# Side-chain swaps in an antibody Fv against LAMTOR5

The target is late endosomal/lysosomal adaptor and MAPK and MTOR activator 5 (LAMTOR5) from Filarioidea.

Target sequence (residues named without a prefix): MESQLEKLADEMVTKEQVKGVLCADESGLNVCSRGTLSNAAGDAAVNLLKLASNLEPSLPMSSIVIELTGIDGSALYMTKEGALTTAVHRIDRKSRDFD

Starting Fv (heavy chain H: and light chain L:, each numbered sequentially): VH: QVQLVQSGAEVKKPGSSVKVSCKASGGTFSKSAINWVRQAPGQGLEWMGGILPIDDTTNYAQKFQGRVTITADKSTSTAYMELSSLRSEDTAVYYCARHLSLSFGFAGTIGVWGQGTTVTVSS VL: QSVLTQPPSASGTPGQRVTISCSGSSSNIVFLDVNWYQQLPGTAPKLLIYDNDERLSGVPDRFSGSKSGTSASLAISGLQSEDEADYYCAAFDFFRRASVFGGGIKLTVL

Backbone model:
Amino acid sequence: MESQLEKLADEMVTKEQVKGVLCADESGLNVCSRGTLSNAAGDAAVNLLKLASNLEPSLPMSSIVIELTGIDGSALYMTKEGALTTAVHRIDRKSRDFD
Amino acid sequence: QVQLVQSGAEVKKPGSSVKVSCKASGGTFSKSAINWVRQAPGQGLEWMGGILPIDDTTNYAQKFQGRVTITADKSTSTAYMELSSLRSEDTAVYYCARHLSLSFGFAGTIGVWGQGTTVTVSS
Amino acid sequence: QSVLTQPPSASGTPGQRVTISCSGSSSNIVFLDVNWYQQLPGTAPKLLIYDNDERLSGVPDRFSGSKSGTSASLAISGLQSEDEADYYCAAFDFFRRASVFGGGIKLTVL
């Protein structure tokens, strides 16, 4: 599992639109990370998803995706599947055309 | 310009194995993943697995783990898929397909497809 | 049974715009990119759209792709009789570590 997650994360950041990938356990401990996302992002993502679950308790955790969008066209997506929290930092190709 | 040419149709008995070949031409064989996708009659596409020819790393769909073996021969630019313990529900068209661009894993875009190989499993 | 969900069929008349949908999850459509394939009867699938909205060279500009949340769409404007085919969405799924396809949608041009 972990070795294949590391290989997938490596592959994902070779894509121009993917700037960072992170997976964390339920305590926020970094299981794997690449690119722009640091160890601190794991704690933040876990806590944000927990708060979102409390804010909208009728939604199952697996159906929650947190999207934080920047005015520069970047986005950070966070979700939880089982015990694993995953965050992916992307920049849309169309957003690059607005500079 | 990459072309993928697959081996011919096969008729097999239940319990046997089949090995389908996929020869690539017109491109760099070792730098893009080769995928195997099957399609039973009247059904959709089903990914079976793939291989990175550069280091022979394989990735198999859980459904086929233990029954499928995918290999590559860089010297002949040919990938192979072998499916063992055949059953009648394995009757399908089997496609090889290459990632569109250079890839270092399996998350890339499946781009160029072979013509397909019909495998029929019947008594 | 399909990881990605598509309606089984759609139809339109020549000149119309039709939209073909695909529904997935965060581990595929959100985190990764959606690709679209056309399959004419008796032939291998053909890539139309990759990375959500990029047309492969040679694909008419009346084909376009998009995604929003866990859903993706293929739009065909100026529908033509030659567009009658099966259409599949596809993506890599992060947690399955596998390529996944929709069940396919049969587009009929009336």
């Amino acid at each position: 599992m972990e070795s294949q997650l590391e290989k997938l994360a490596d592959e994902m950041v070779t894509k121009e639109q993917v700037k960072g990938v992170l997976c964390a356990d339920e305590s926020g401990l970094n299981v794997c990370s690449r690119g722009t996302l640091s160890n601190a992002a794991g704690d933040a993502a876990v806590n944000l998803l927990k708060l979102a679950s409390n804010l909208e308790p009728s939604l199952p955790m697996s159906s929650i995706v947190i999207e934080l969008t920047g005015i520069d066209g970047s986005a950070l997506y966070m979700t939880k599947e089982g015990a694993l929290t995953t965050a992916v930092h992307r920049i849309d190709r169309k957003s690059r055309d607005f500079d | 310009q990459v072309q993928l040419v697959q081996s011919g149709a096969e008729v097999k008995k239940p319990g046997s194995s089949v090995k389908v070949s996929c020869k690539a031409s017109g491109g760099t064989f070792s730098k893009s993943a080769i995928n195997w996708v099957r399609q039973a009659p009247g059904q959709g596409l089903e990914w079976m697995g793939g291989i990175l020819p550069i280091d022979d790393t394989t990735n198999y769909a859980q459904k086929f783990q233990g029954r499928v073996t995918i290999t590559a021969d860089k010297s002949t630019s040919t990938a192979y898929m072998e499916l063992s313990s055949l059953r009648s529900e394995d009757t399908a068209v089997y496609y090889c397909a290459r990632h569109l661009s250079l890839s270092f894993g399996f998350a890339g875009t499946i781009g160029v497809w072979g013509q397909g190989t019909t495998v029929t499993v019947s008594s | 049974q399909s990881v990605l969900t598509q309606p089984p069929s759609a139809s339109g008349t020549p000149g119309q715009r039709v939209t073909i949908s695909c529904s997935g999850s965060s581990s595929n459509i959100v985190f990764l990119d959606v690709n679209w394939y056309q399959q004419l009867p008796g032939t291998a699938p053909k890539l139309l759209i990759y990375d959500n909205d990029e047309r492969l060279s040679g694909v008419p500009d009346r084909f376009s792709g998009s995604k929003s949340g866990t859903s993706a769409s293929l739009a065909i404007s100026g529908l033509q009789s030659e567009d009658e085919a099966d259409y599949y969405c596809a993506a890599f799924d992060f947690f399955r570590r596998a390529s996944v396809f929709g069940g396919g949608i049969k587009l009929t041009v009336l």

All structures and outcomes here are computed predictions, not laboratory measurements.

## CDR-L3 and CDR-L1

Q: Would L:F94Y strengthen how the binder grips the target?

A: No, the predicted grip is far weaker than that of the starting design, which remains the current lead. L:F94 in CDR-L3 nestles among helix residues L5, L8 and M12 and strand residues C23 and T86. The variant has no reliable modelled pose, but tyrosine's hydroxyl plausibly fits poorly in this largely nonpolar pocket.

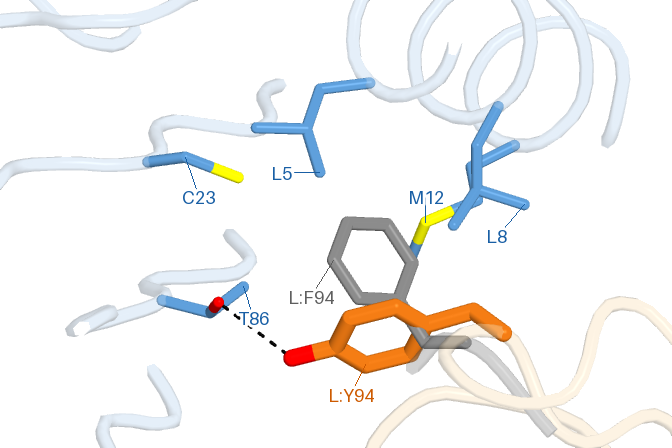
L:F94Y is shown with target L5, L8, M12, C23 and T86, the old side chain in gray, the new one in orange and target residues in blue. Throughout, dashed lines are the polar contacts of just the one model drawn; some don't hold up in repeat predictions, and the text doesn't count them.

Q: Could L:D33E boost the binder's affinity for the target?

A: No, it is expected to reduce binding. L:D33 in CDR-L1 forms salt bridges with K15 and R90. Glutamate keeps the charge but reaches farther, so geometry may matter here, although the variant's placement is too uncertain to tell.

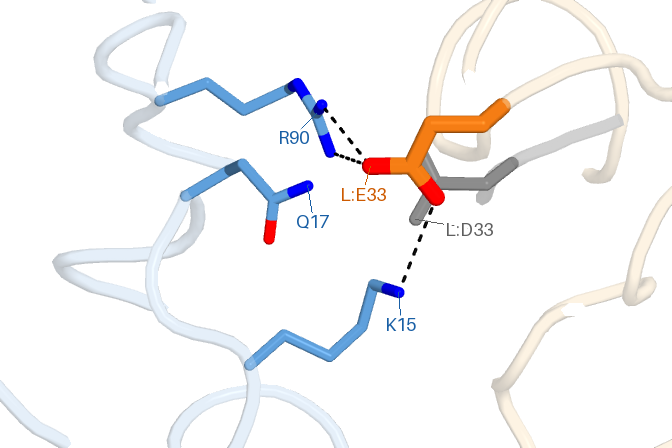
L:D33E is shown with target K15, Q17 and R90.

Q: Would L:F31L with L:F94Y tighten or loosen the grip on the target?

A: Loosen it greatly, by prediction. L:F31 in CDR-L1 lies across strand residues Y77, T79, T86 and V88, which leucine might cover less fully. No dependable pose emerges, and since L:F94Y is very costly alone, the leucine's share is unknown.

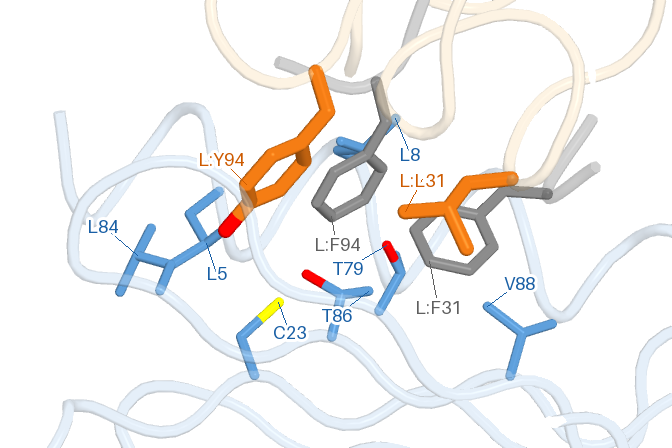
L:F31L and L:F94Y appear with target L5, L8, C23, T79, L84, T86 and V88.

Q: Would L:D33M with L:R97N strengthen the binder's hold?

A: No, the computed hold weakens. Methionine cannot form the salt bridges to K15 and R90, and the shorter asparagine may not reach Q4, which L:R97 in CDR-L3 touches and hydrogen-bonds. The new contacts are unresolved, and either swap could be responsible.

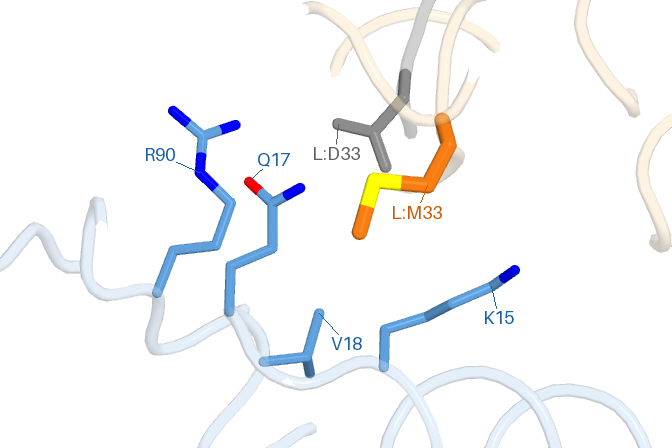
L:D33M is shown with target K15, Q17, V18 and R90.

Q: Could L:L32V with L:F94L boost affinity?

A: No, predicted binding falls sharply. L:L32 in CDR-L1 rests against M12, which also lines the pocket around L:F94. Both replacements are nonpolar but smaller, so they may leave this region underfilled, though there is no trustworthy pose to confirm it.

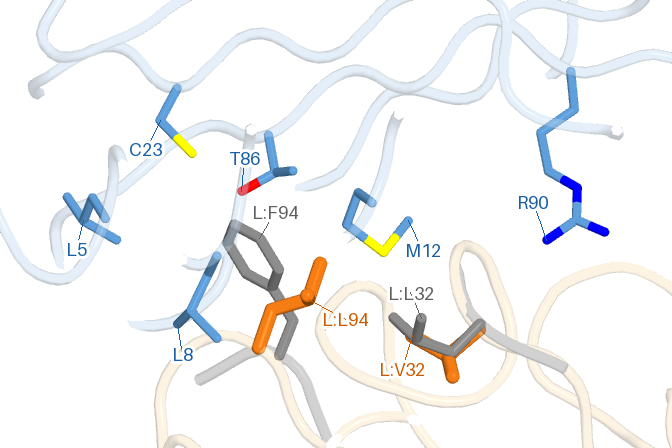
L:L32V and L:F94L appear with target L5, L8, M12, C23, T86 and R90.

Q: Would L:F94L with L:R97N tighten or loosen the grip?

A: Loosen it greatly, in a prediction that leaves the binder's placement uncertain. The pair removes the ring from the pocket and the arginine from beside Q4. Both variants containing L:F94L fare very badly, suggesting that leucine cannot stand in for the ring, but neither isolates that swap.

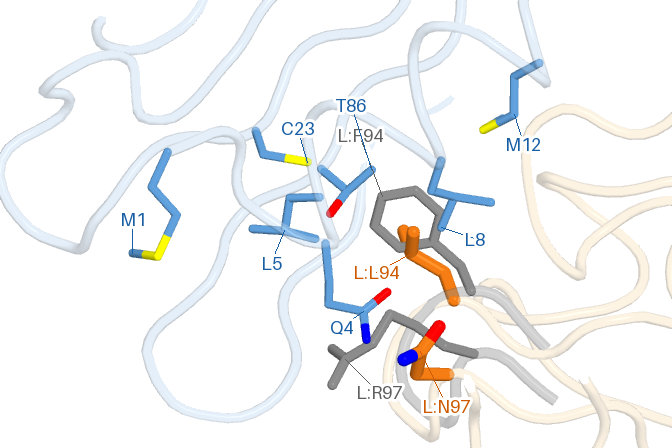
L:F94L and L:R97N appear with target M1, Q4, L5, L8, M12, C23 and T86.

## The heavy-chain loops and neighboring CDR-L3

Q: Would H:L102K strengthen how the binder grips the target?

A: Yes, predicted binding strengthens, and this variant becomes the current lead. Neither leucine nor lysine at this CDR-H3 position keeps a lasting contact with the target, so the contacts do not explain the gain.

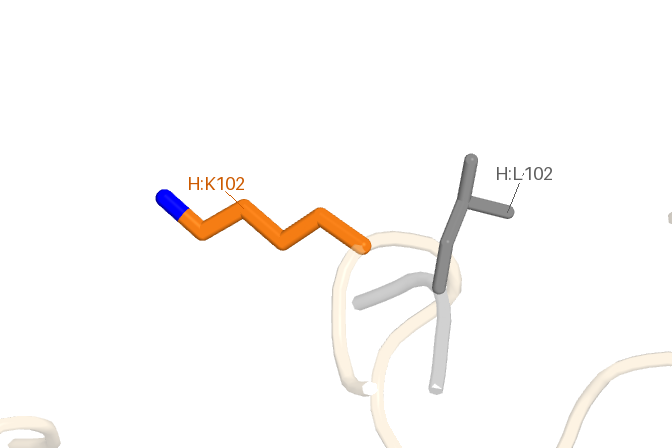
H:L102K is shown with no target residue close enough to draw.

Q: Could H:F106E with L:F95G boost affinity?

A: No, binding is expected to drop far below that of the current lead. H:F106 in CDR-H3 hydrogen-bonds to E11 through its backbone, and a glutamate there might repel that acid. Glycine strips away the CDR-L3 ring that covers T79, E81, L84 and T86. The complex cannot be modelled reliably, and both swaps may contribute.

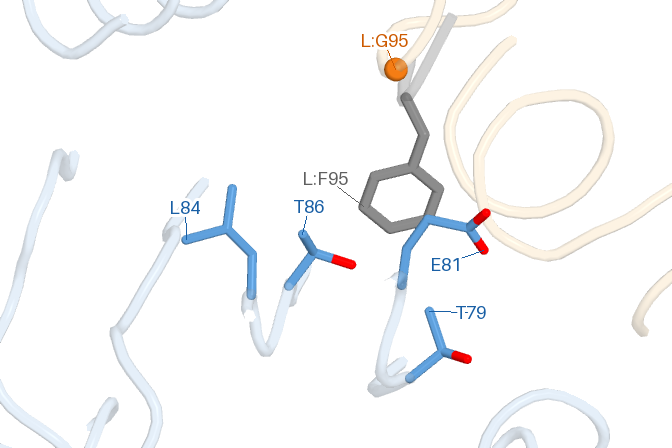
L:F95G is shown with target T79, E81, L84 and T86.

Q: Would H:F104P with L:R97I tighten or loosen the grip?

A: Tighten it, as computed, and both swaps join the current lead. L:R97 by now only grazes M1, Q4, L5 and L8, whereas isoleucine settles against Q4 and L5. In CDR-H3, H:F104 lies against E11 and T14, while proline merely brushes E11, and H:F106 gains packing with K7 and E11. A compact nonpolar residue at L:97 may suit the helix, but neither swap can claim the credit alone.

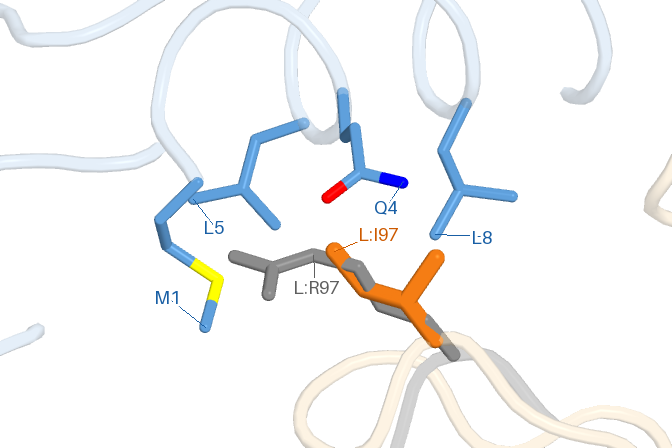
L:R97I is shown with target M1, Q4, L5 and L8.

Q: Would H:S32H strengthen the binder's hold?

A: Yes, modelled binding strengthens, and the swap is carried forward. Neither residue at this CDR-H1 position contacts the target consistently. Elsewhere, H:P104 and H:A107 close in on E11, and H:A107 gains a backbone hydrogen bond to K15. H:F106 loses its packing with K7 and E11, and L:D33 its bridge to K15. The benefit may be indirect.

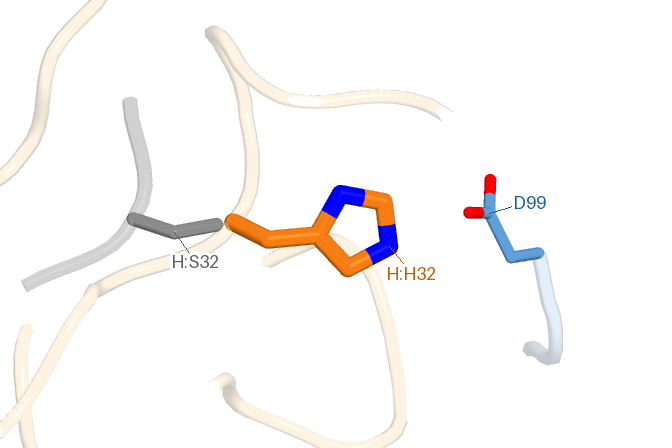
H:S32H is shown with target D99.

## Around the target helix and K15

Q: Could L:D33T with L:F95Y boost affinity?

A: No, predicted binding is much reduced. Threonine exchanges the R90 salt bridge for a hydrogen bond to K15, while removing a negative charge near D92. Tyrosine stays against E81 but trades packing with L84 and T86 for a hydrogen bond to T86. The new bonds apparently do not repay the losses, which include backbone bonds from H:A107 to K15 and L:F31 to R90.

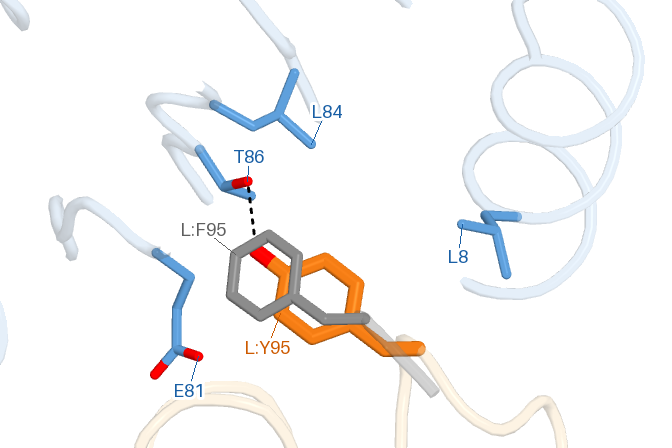
L:F95Y is shown with target L8, E81, L84 and T86.

Q: Would H:S103D with L:I97D tighten or loosen the grip?

A: Loosen it, by prediction. L:D97 gives up isoleucine's contacts with Q4 and L5, touches L8 and forms a salt bridge with K7, but it also sits near E11, where repulsion may offset that bridge. H:103 in CDR-H3 only skims the target, at E11 before and T14 after. H:P104 and H:A107 also lose packing with E11, so the cause is uncertain.

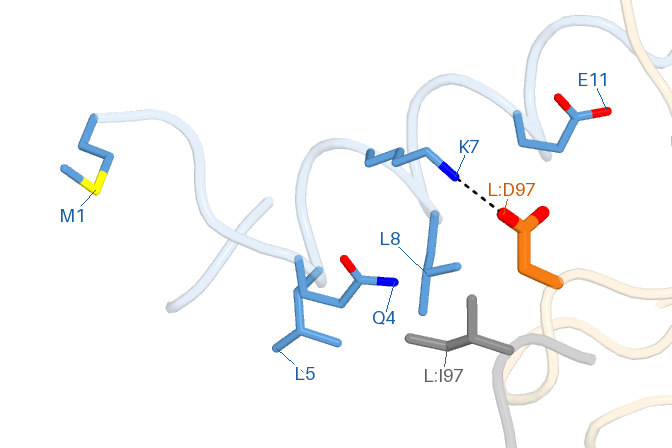
L:I97D is shown with target M1, Q4, L5, K7, L8 and E11.

Q: Would L:R55G strengthen how the binder grips the target?

A: No, computed binding stays roughly where it was, and the swap is not kept. This CDR-L2 position has no persistent target contact either way. Heavy-chain contacts are gained at K7 and lost at E11 and K15, perhaps cancelling out.

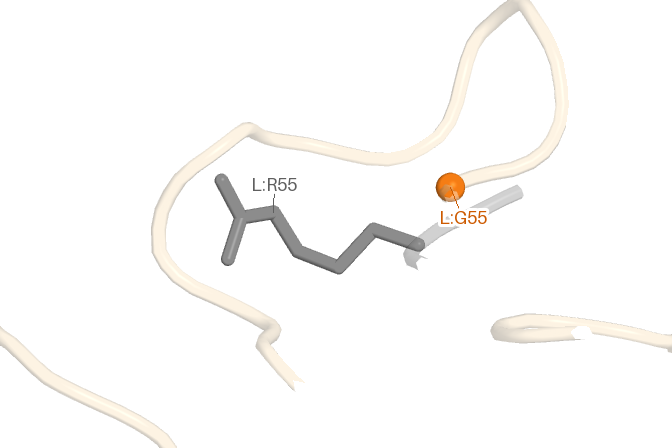
L:R55G is shown with no target residue near enough to draw.

## The target strands and their surroundings

Q: Could L:F94Y boost affinity when made in the current lead?

A: No, it again sharply reduces predicted binding. Tyrosine keeps L8 and M12 and hydrogen-bonds to T86, but loses phenylalanine's contacts with L5, V21 and C23. Accommodating the hydroxyl seems to cost the ring its close fit in the pocket.

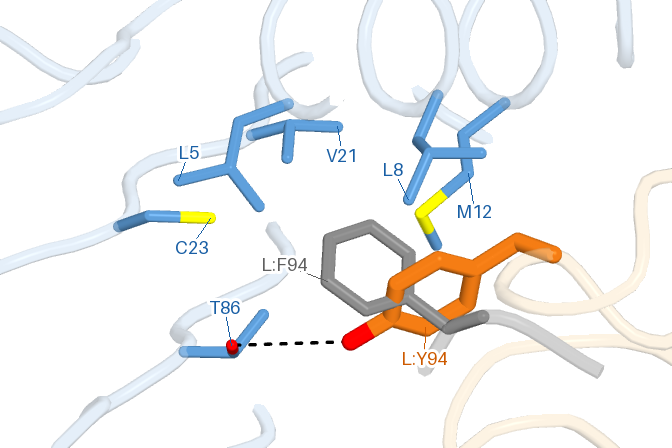
L:F94Y is shown with target L5, L8, M12, V21, C23 and T86.

Q: Would H:S101G with L:S26I tighten or loosen the grip?

A: Tighten it, as modelled, and both swaps enter the current lead. In CDR-L1, isoleucine keeps serine's contact with T79 and also reaches V65, plausibly extending the nonpolar interface. H:101 in CDR-H3 has no stable contact before or after. L:D33 and L:D51 gain salt bridges to K15, which loses its backbone bond with H:A107. Either swap could drive the gain.

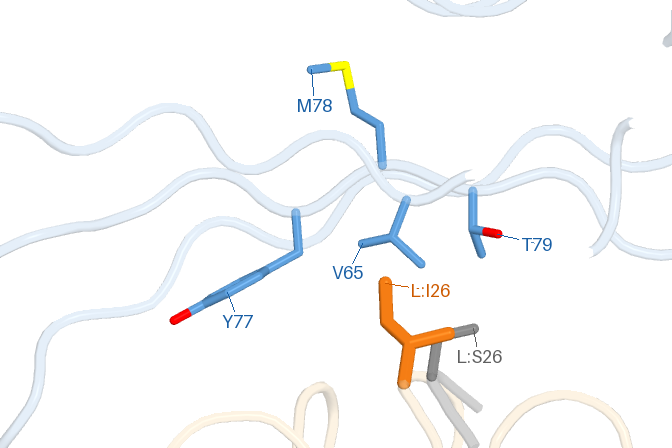
L:S26I is shown with target V65, Y77, M78 and T79.

Q: Would L:F95I strengthen the binder's hold?

A: No, the predicted hold is far weaker. Phenylalanine spans T79, E81 and T86, whereas isoleucine reaches only E81. L:F31 also loses Y77 and T79 while picking up A87, suggesting that the ring at L:95 helps seat the neighboring loop.

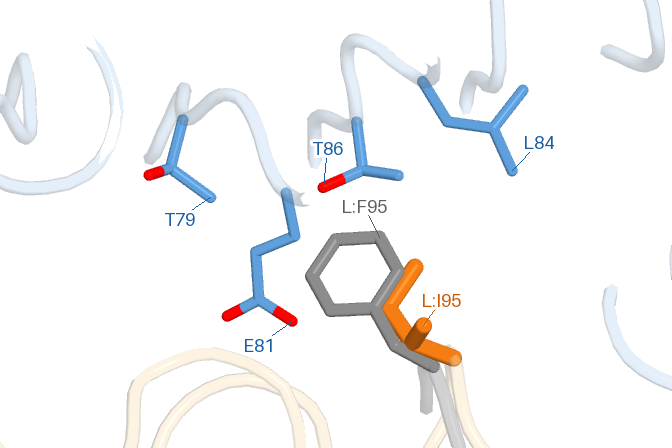
L:F95I is shown with target T79, E81, L84 and T86.

Q: Could L:I26Y with L:D33W boost affinity?

A: No, binding is expected to decline, so the current lead stands. Tyrosine keeps V65 and exchanges T79 for Y77. Tryptophan lies against K15, V18 and R90 but cannot form aspartate's salt bridges. Their loss is a plausible cause, despite a new bridge from L:D53 to K94, although the tyrosine may also contribute.

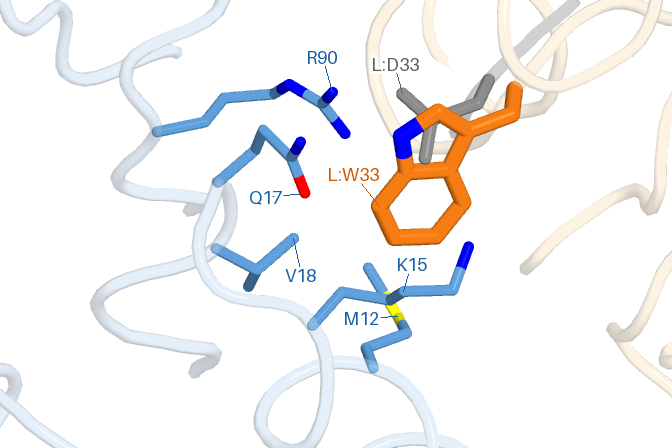
L:D33W is shown with target M12, K15, Q17, V18 and R90.

## The whole interface

The best design carries H:S32H, H:S101G, H:L102K, H:F104P, L:S26I and L:R97I, and is predicted to bind far better than the start.

Final sequence: VH: QVQLVQSGAEVKKPGSSVKVSCKASGGTFSKHAINWVRQAPGQGLEWMGGILPIDDTTNYAQKFQGRVTITADKSTSTAYMELSSLRSEDTAVYYCARHLGKSPGFAGTIGVWGQGTTVTVSS VL: QSVLTQPPSASGTPGQRVTISCSGSISNIVFLDVNWYQQLPGTAPKLLIYDNDERLSGVPDRFSGSKSGTSASLAISGLQSEDEADYYCAAFDFFRIASVFGGGIKLTVL

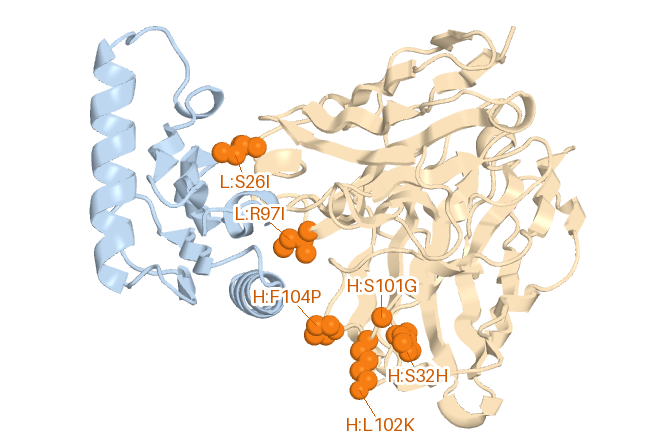
The final complex shows the target in pale blue and the binder in pale orange, with side chains that differ from the start as orange spheres.

The predictions favor an aromatic core supplied by the light chain: L:F94 in the pocket between helix and strands, L:F95 over T79, E81 and T86, and L:F31 across the adjacent strand surface. Single swaps support phenylalanine at L:94 and L:95, while the case for L:F31 rests on its contacts. Beside this core, the predictions favor a short acid at L:33 to pair with K15 and R90, and the best design keeps backbone hydrogen bonds from H:106 through H:108 to E11.

At the edges, isoleucine appears to suit L:26 and L:97, although each arrives with a second swap. H:K102 and H:H32 improve computed binding without lasting contacts of their own.

The predictions argue against adding a hydroxyl to the ring at L:94 or L:95, replacing either ring with a smaller side chain, and lengthening or neutralizing L:D33. More tentatively, they disfavor new acidic side chains near E11.